How does a binder grip a surface where so much of the chemistry is backbone and polar side chains? This site on the MGS-like domain of the carbamoyl phosphate synthase large chain, from Streptococcus pneumoniae serotype 4, mixes glycines, alanines and glutamines with a few charged and larger hydrophobic residues. Covering polar groups strips them of water, so our binder, a nanobody, must offer something in return.

Target sequence: LHLPTFGNVVFTIADDAKEEALNLARRFQNIGYGILATEGTAAFFASHGLQAQPVGKIGDDDKDIPSFVRKGRIQAIINTVGTKRTADEDGEQIRRSAIEHGVPLFTALDTANAMLKVLESRSFVTEAI

Starting nanobody: QVQLQESGGGLVQAGGSLRLSCTTSGFTNDDFQLSWFRQAPGEEREFVGAIILWGGKAYYADSVKGRFTISRDNAKNTFYLQMNSLKTEDTAVYYCAAKDYNTRGGPSKLYWGQGTQVTVSS

Every structure and outcome here is a computed prediction, and none rests on measurement. Each step mutates the parent sequence, meaning the best design so far, and is compared with it. Numbering runs sequentially along each chain, without an antibody scheme.

## Step 1: Y101T

Y101T, in CDR3, is predicted to impair binding severely. The tyrosine lies against target G34, L36 and Q53 and hydrogen-bonds to the I35 backbone, while its own backbone bonds to target N8. Threonine probably cannot span that patch, and the variant has no reliable placement.

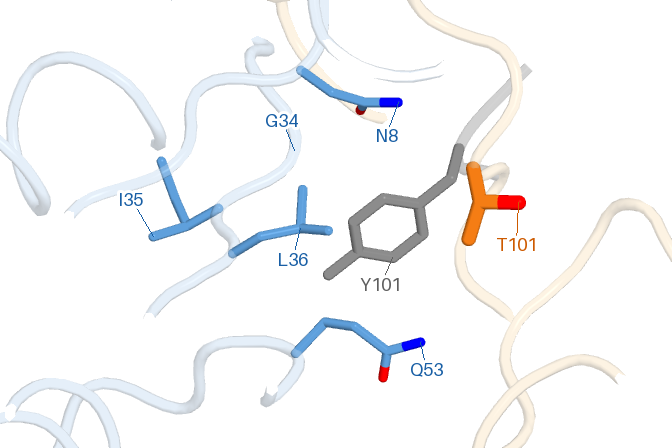
Y101T overlaid on the parent pose near target N8, G34, I35, L36 and Q53, with the old side chain gray, the new one orange and target residues blue. Only one of the repeated predictions is pictured each time, with dashes for its possible hydrogen bonds; only those that persist from model to model count as bonds in the text.

## Step 2: G106E

Predicted binding is essentially unchanged by G106E. The CDR3 glycine only grazes target F6, and glutamate finds no lasting partner, although the nanobody sits differently. The parent sequence keeps glycine.

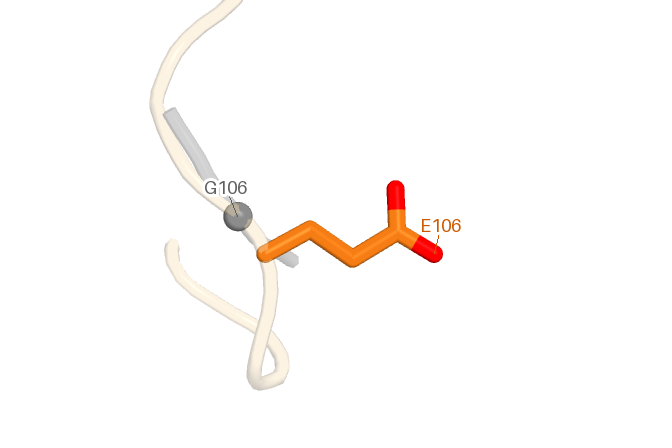
G106E, with the old binder overlaid on the new pose and no target residue close enough to draw.

## Step 3: Q33V

In CDR1, Q33V is predicted to impair binding greatly. Valine's side chain cannot replace the glutamine's hydrogen bond to target Q53, which may be why no convincing complex emerges.

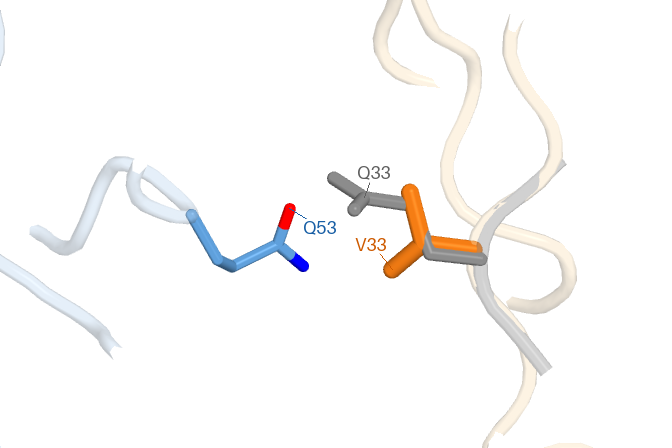
Q33V overlaid on the parent pose beside target Q53.

## Step 4: S108W

S108W brings a large predicted impairment of binding. This CDR3 serine shares a backbone-to-backbone hydrogen bond with target G32. Such a close approach may leave little room for tryptophan, and the docking becomes uncertain.

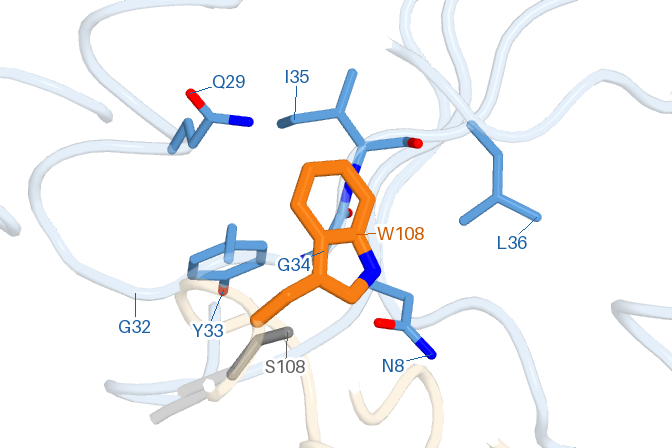
S108W overlaid on the parent pose near target G32, Y33 and G34.

## Step 5: Y59E

With Y59E, binding is predicted to be badly impaired. The CDR2 tyrosine rests on target P54 and hydrogen-bonds to the backbone of target A52. Glutamate puts a charge where a ring met a proline, plausibly a poor exchange, and yields no dependable pose.

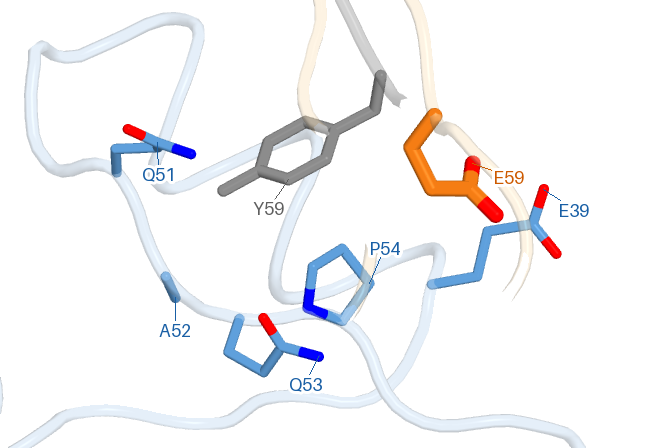
Y59E with target E39, Q51, A52, Q53 and P54.

## Step 6: I52A

I52A is predicted to improve binding, and it joins the parent sequence. Alanine at this CDR2 position still touches target Q53 and P54, so isoleucine's extra bulk seems unnecessary. Elsewhere, binder T103 trades contact with target G7 for R73, and binder Y59 loses its hydrogen bond to target A52.

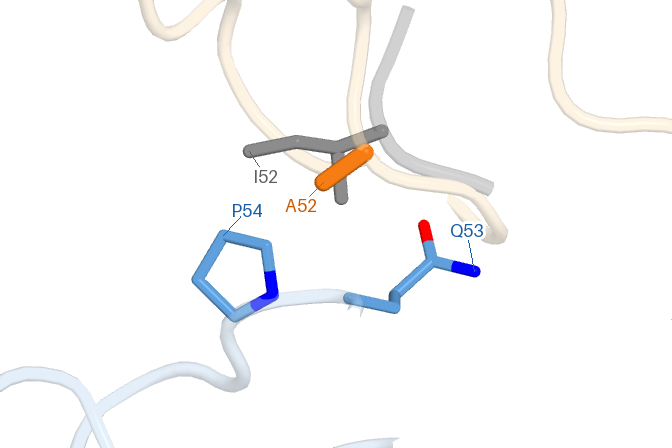
I52A beside target Q53 and P54.

## Step 7: Y59L+Y101R+G106A

Together, Y59L+Y101R+G106A are predicted to impair binding sharply, leaving the nanobody without a credible placement. They remove one ring from target P54 and another from the patch around target G34 and L36, and add a methyl near target F6. The lost rings are the likelier cause, but the effects cannot be separated.

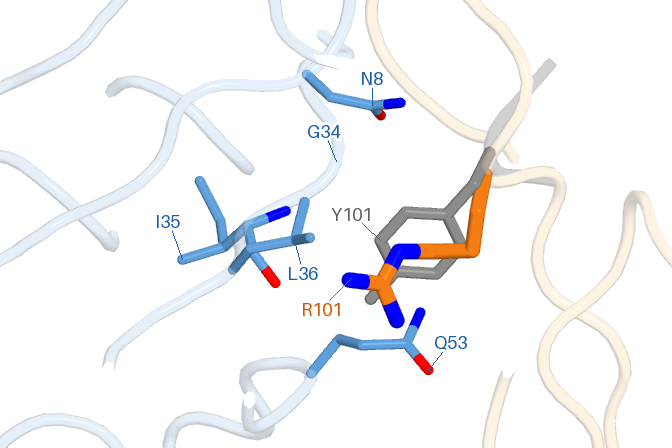
Y101R overlaid on the parent pose near target N8, G34, L36 and Q53.

## Step 8: S108P

S108P is predicted to impair binding and is set aside. Serine bonds to the backbone of target G32 and touches Y33, whereas proline, which has no backbone NH, simply leans on G32. A new salt bridge from binder D31 to target R73 apparently fails to compensate, and binder T103 moves from target R73 back to G7.

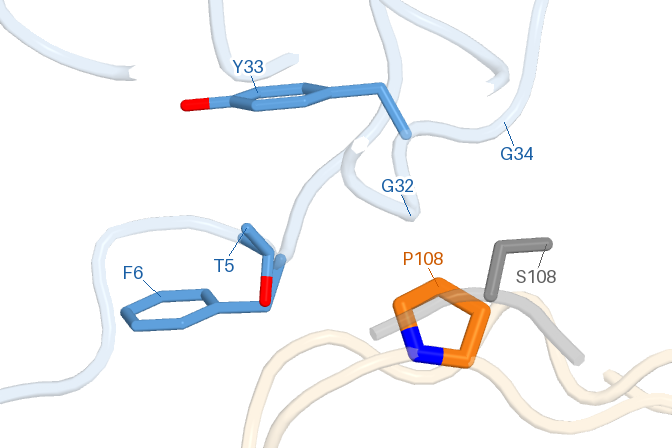
S108P with target F6, G32, Y33 and G34.

## Step 9: Y101T

Tried on the parent sequence carrying I52A, Y101T is again predicted to impair binding severely. No trustworthy pose remains. Here the tyrosine already lacks its bond to target I35, which suggests that its packing against N8, G34, L36 and Q53 matters in its own right.

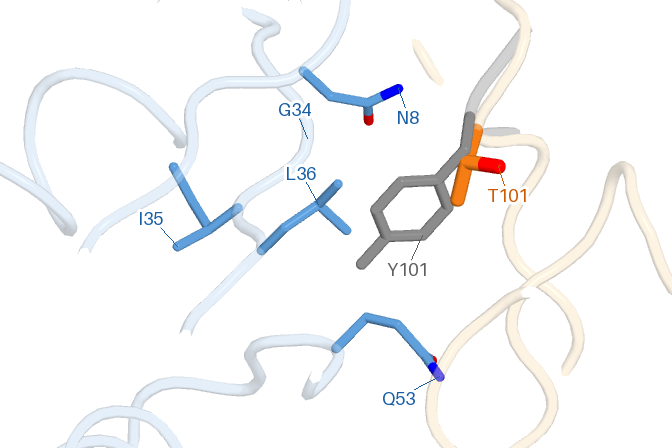
Y101T with target N8, G34, I35, L36 and Q53.

## Step 10: Q33E

The prediction for Q33E is impaired binding. Glutamine now only brushes target Q53, while glutamate hydrogen-bonds to target Q51, and the backbone of binder G55 gains a bond to target K63. These gains do not explain the result, though partly burying a charge could be costly.

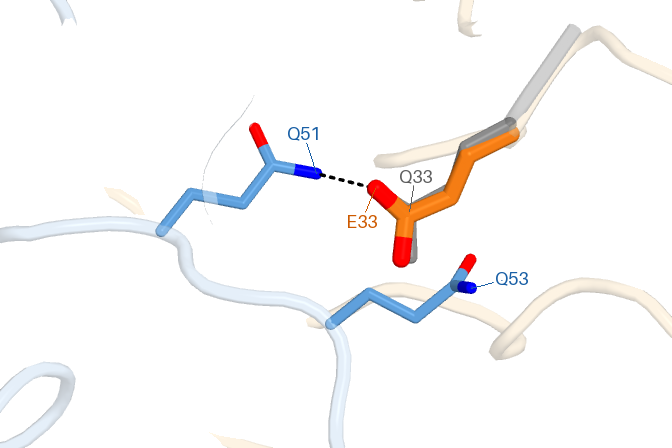
Q33E beside target Q51 and Q53.

## Step 11: R104I

R104I is predicted to impair binding heavily, with no well-defined complex. The contacts offer no explanation, since this CDR3 arginine has no stable partner on the target. It might instead support the loop's shape.

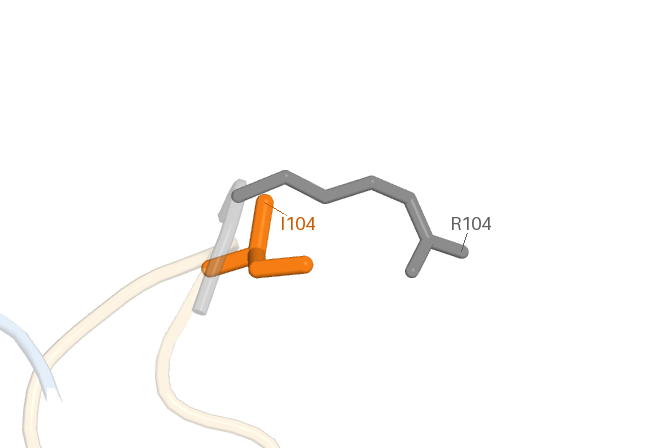
R104I, with no target residue near enough to show.

## Step 12: G55R+Y101V+S108R

A severe impairment of binding is predicted for G55R+Y101V+S108R, and the docking is unresolved. Long, charged arginines replace a CDR2 glycine that skims target K63 and the serine bonded to target G32. Valine also removes the ring from target G34 and L36. Any of the three could contribute.

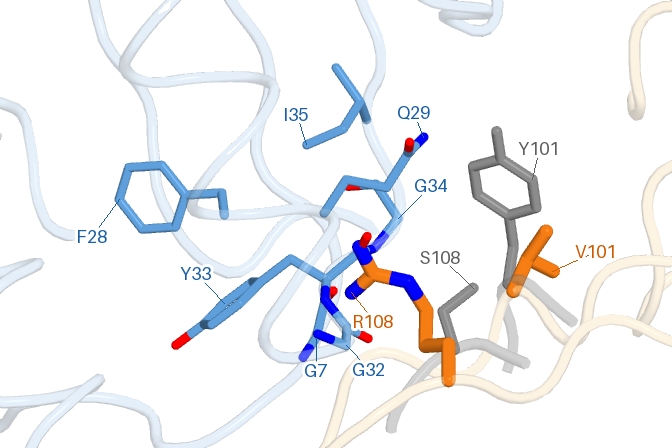
Y101V and S108R overlaid on the parent pose near target G32, Y33, G34 and I35.

## Step 13: A52V+G106V+S108N

A52V+G106V+S108N is predicted to impair binding greatly. As the pose shifts, binder position 52 leaves target P54 and keeps only a faint touch on Q53. Binder positions 106 and 108 lose steady contact, including the bond to target G32. All three side chains grow, so crowding is a possible cause.

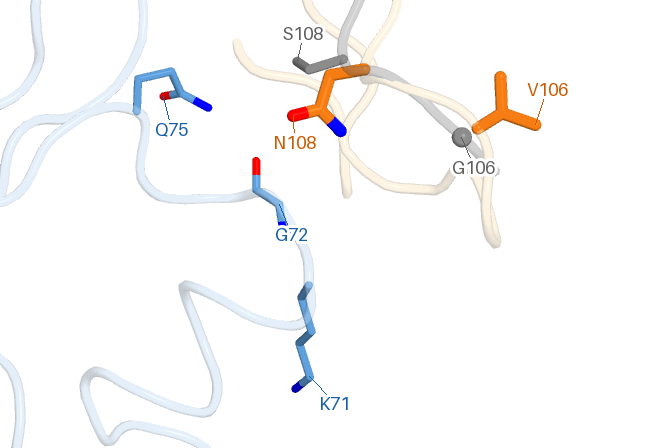
S108N and G106V near target K71, G72 and Q75, with the old binder overlaid on the new pose.

## Step 14: L110T

L110T is predicted to improve binding greatly and is carried forward. Neither residue at this CDR3 position holds a contact with the target, yet the nanobody shifts. Binder D31 gains a salt bridge to target R73, and binder Q33 packs against and hydrogen-bonds to target Q51. Meanwhile, binder W54 and T103 release target R73, and binder A52 leaves target Q53. The benefit looks indirect, perhaps arising from how the smaller, more polar threonine lets CDR3 settle.

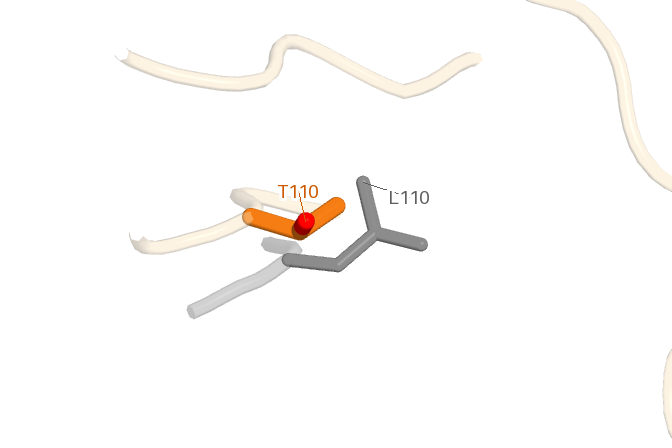
L110T, with no target residue within drawing distance.

## Step 15: S108T

S108T leaves predicted binding about the same, so serine stays. Threonine preserves the backbone bond to target G32, adds another hydrogen bond to that backbone and touches target G34. The extra contacts bring no evident advantage.

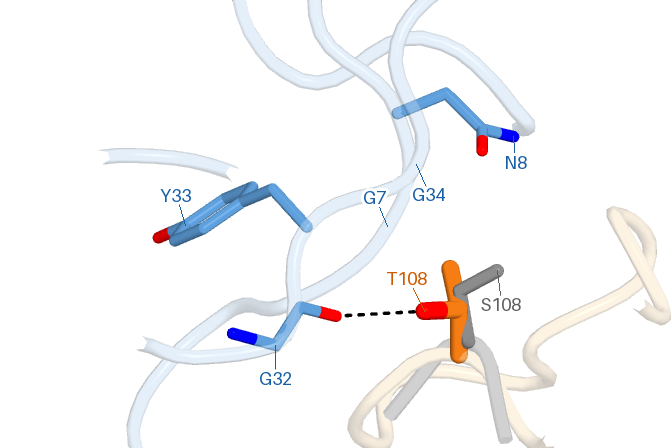
S108T with target G7, N8, G32, Y33 and G34.

## Step 16: Y59V

Binding is predicted to be strongly impaired by Y59V. The tyrosine now covers target A42, A43 and P54, a nonpolar patch that valine seems too short to fill, as it scarcely reaches P54. Other contacts rearrange too: binder W54 moves from target K63 to R73, and binder D31 loses its salt bridge.

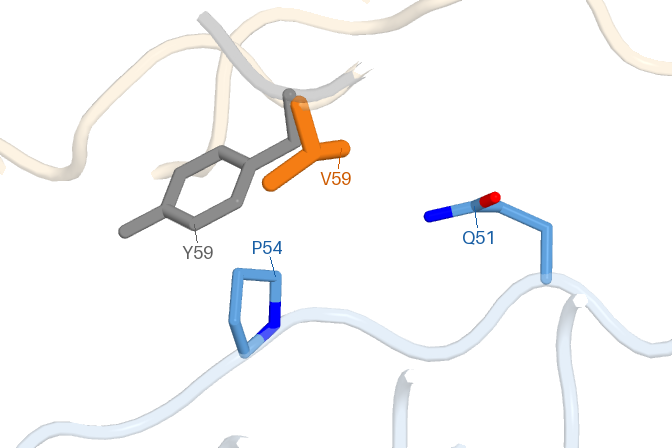
Y59V near target Q51 and P54, with the old binder overlaid on the new pose.

## Step 17: A52S+G55N+S108P

A52S+G55N+S108P is predicted to improve binding, and all three mutations enter the parent sequence. Binder S52 stays against target P54 and adds a hydrogen bond to Q53. Binder N55 lightly touches target P54, while P108 exchanges the bond to target G32 for packing against Y33 and G34.

In CDR1, D30 and D31 gain salt bridges to target K63. Target Q53 picks up a bond to the backbone of binder D31 but loses those to binder Q33 and L53. Proline alone was unfavorable in step 8, so its companions or the earlier L110T may make the difference. No single mutation can take the credit.

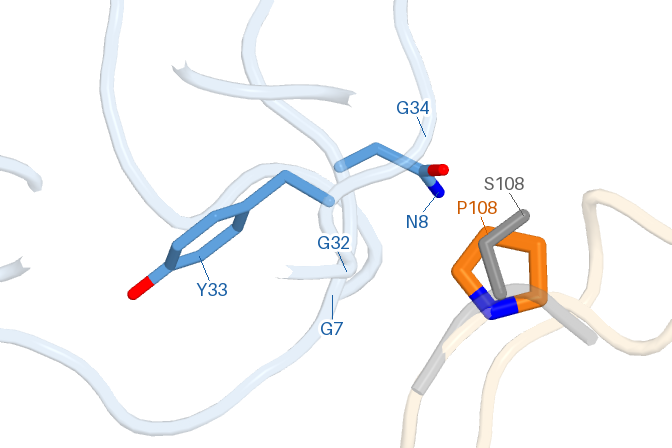
S108P with target G7, N8, G32, Y33 and G34.

## Step 18: D31S+K57L+Y101R

D31S+K57L+Y101R is predicted to impair binding drastically, and no reliable pose survives. It removes the charges that pair binder D31 with target K63 and R73, and binder K57, in CDR2, with target E39. The ring at binder position 101 goes too, so the cost of losing the salt bridges alone is unknown.

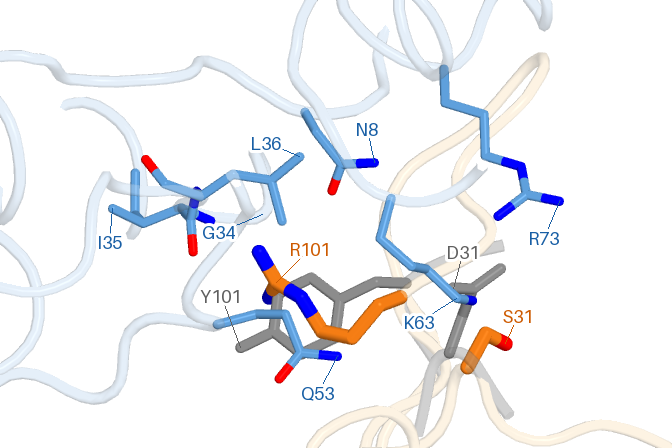
Y101R and D31S overlaid on the parent pose near target G34, L36, Q53, K63 and R73.

## What this target wants

The best design comes from step 17. It differs from the start by I52S+G55N+S108P+L110T and is predicted to bind far better.

Final nanobody: QVQLQESGGGLVQAGGSLRLSCTTSGFTNDDFQLSWFRQAPGEEREFVGAISLWNGKAYYADSVKGRFTISRDNAKNTFYLQMNSLKTEDTAVYYCAAKDYNTRGGPPKTYWGQGTQVTVSS

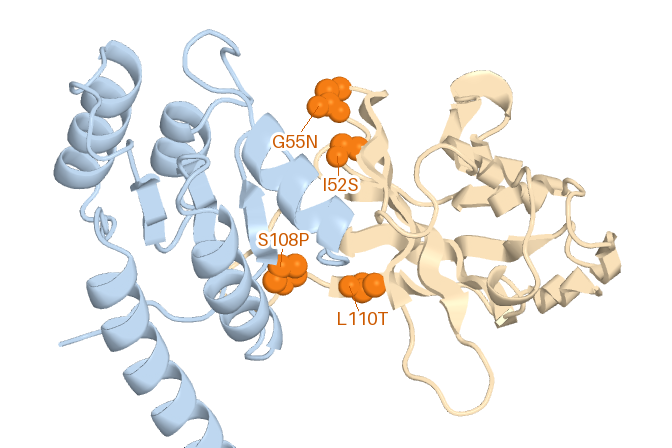
The final complex, with the target pale blue, the binder pale orange and side chains that differ from the start as orange spheres.

The predictions favor two binder tyrosines as anchors: Y101 across target G34, L36 and Q53, and Y59 over target A42, A43 and P54. They also favor glutamine at binder position 33, facing target Q51 and Q53, and a small residue, alanine or serine, at 52. Complementary charges complete the modelled interface, with binder D30 and D31 meeting the target's K63 and R73 patch and binder K57 meeting target E39, though no step isolates their worth.

In CDR3, the predictions prefer threonine to leucine at 110 and arginine to isoleucine at 104, even without direct contact. Position 108 accepts serine or threonine, and proline in the final combination. They argue against replacing either tyrosine, putting valine or glutamate at 33, or placing a side chain as bulky as tryptophan at 108.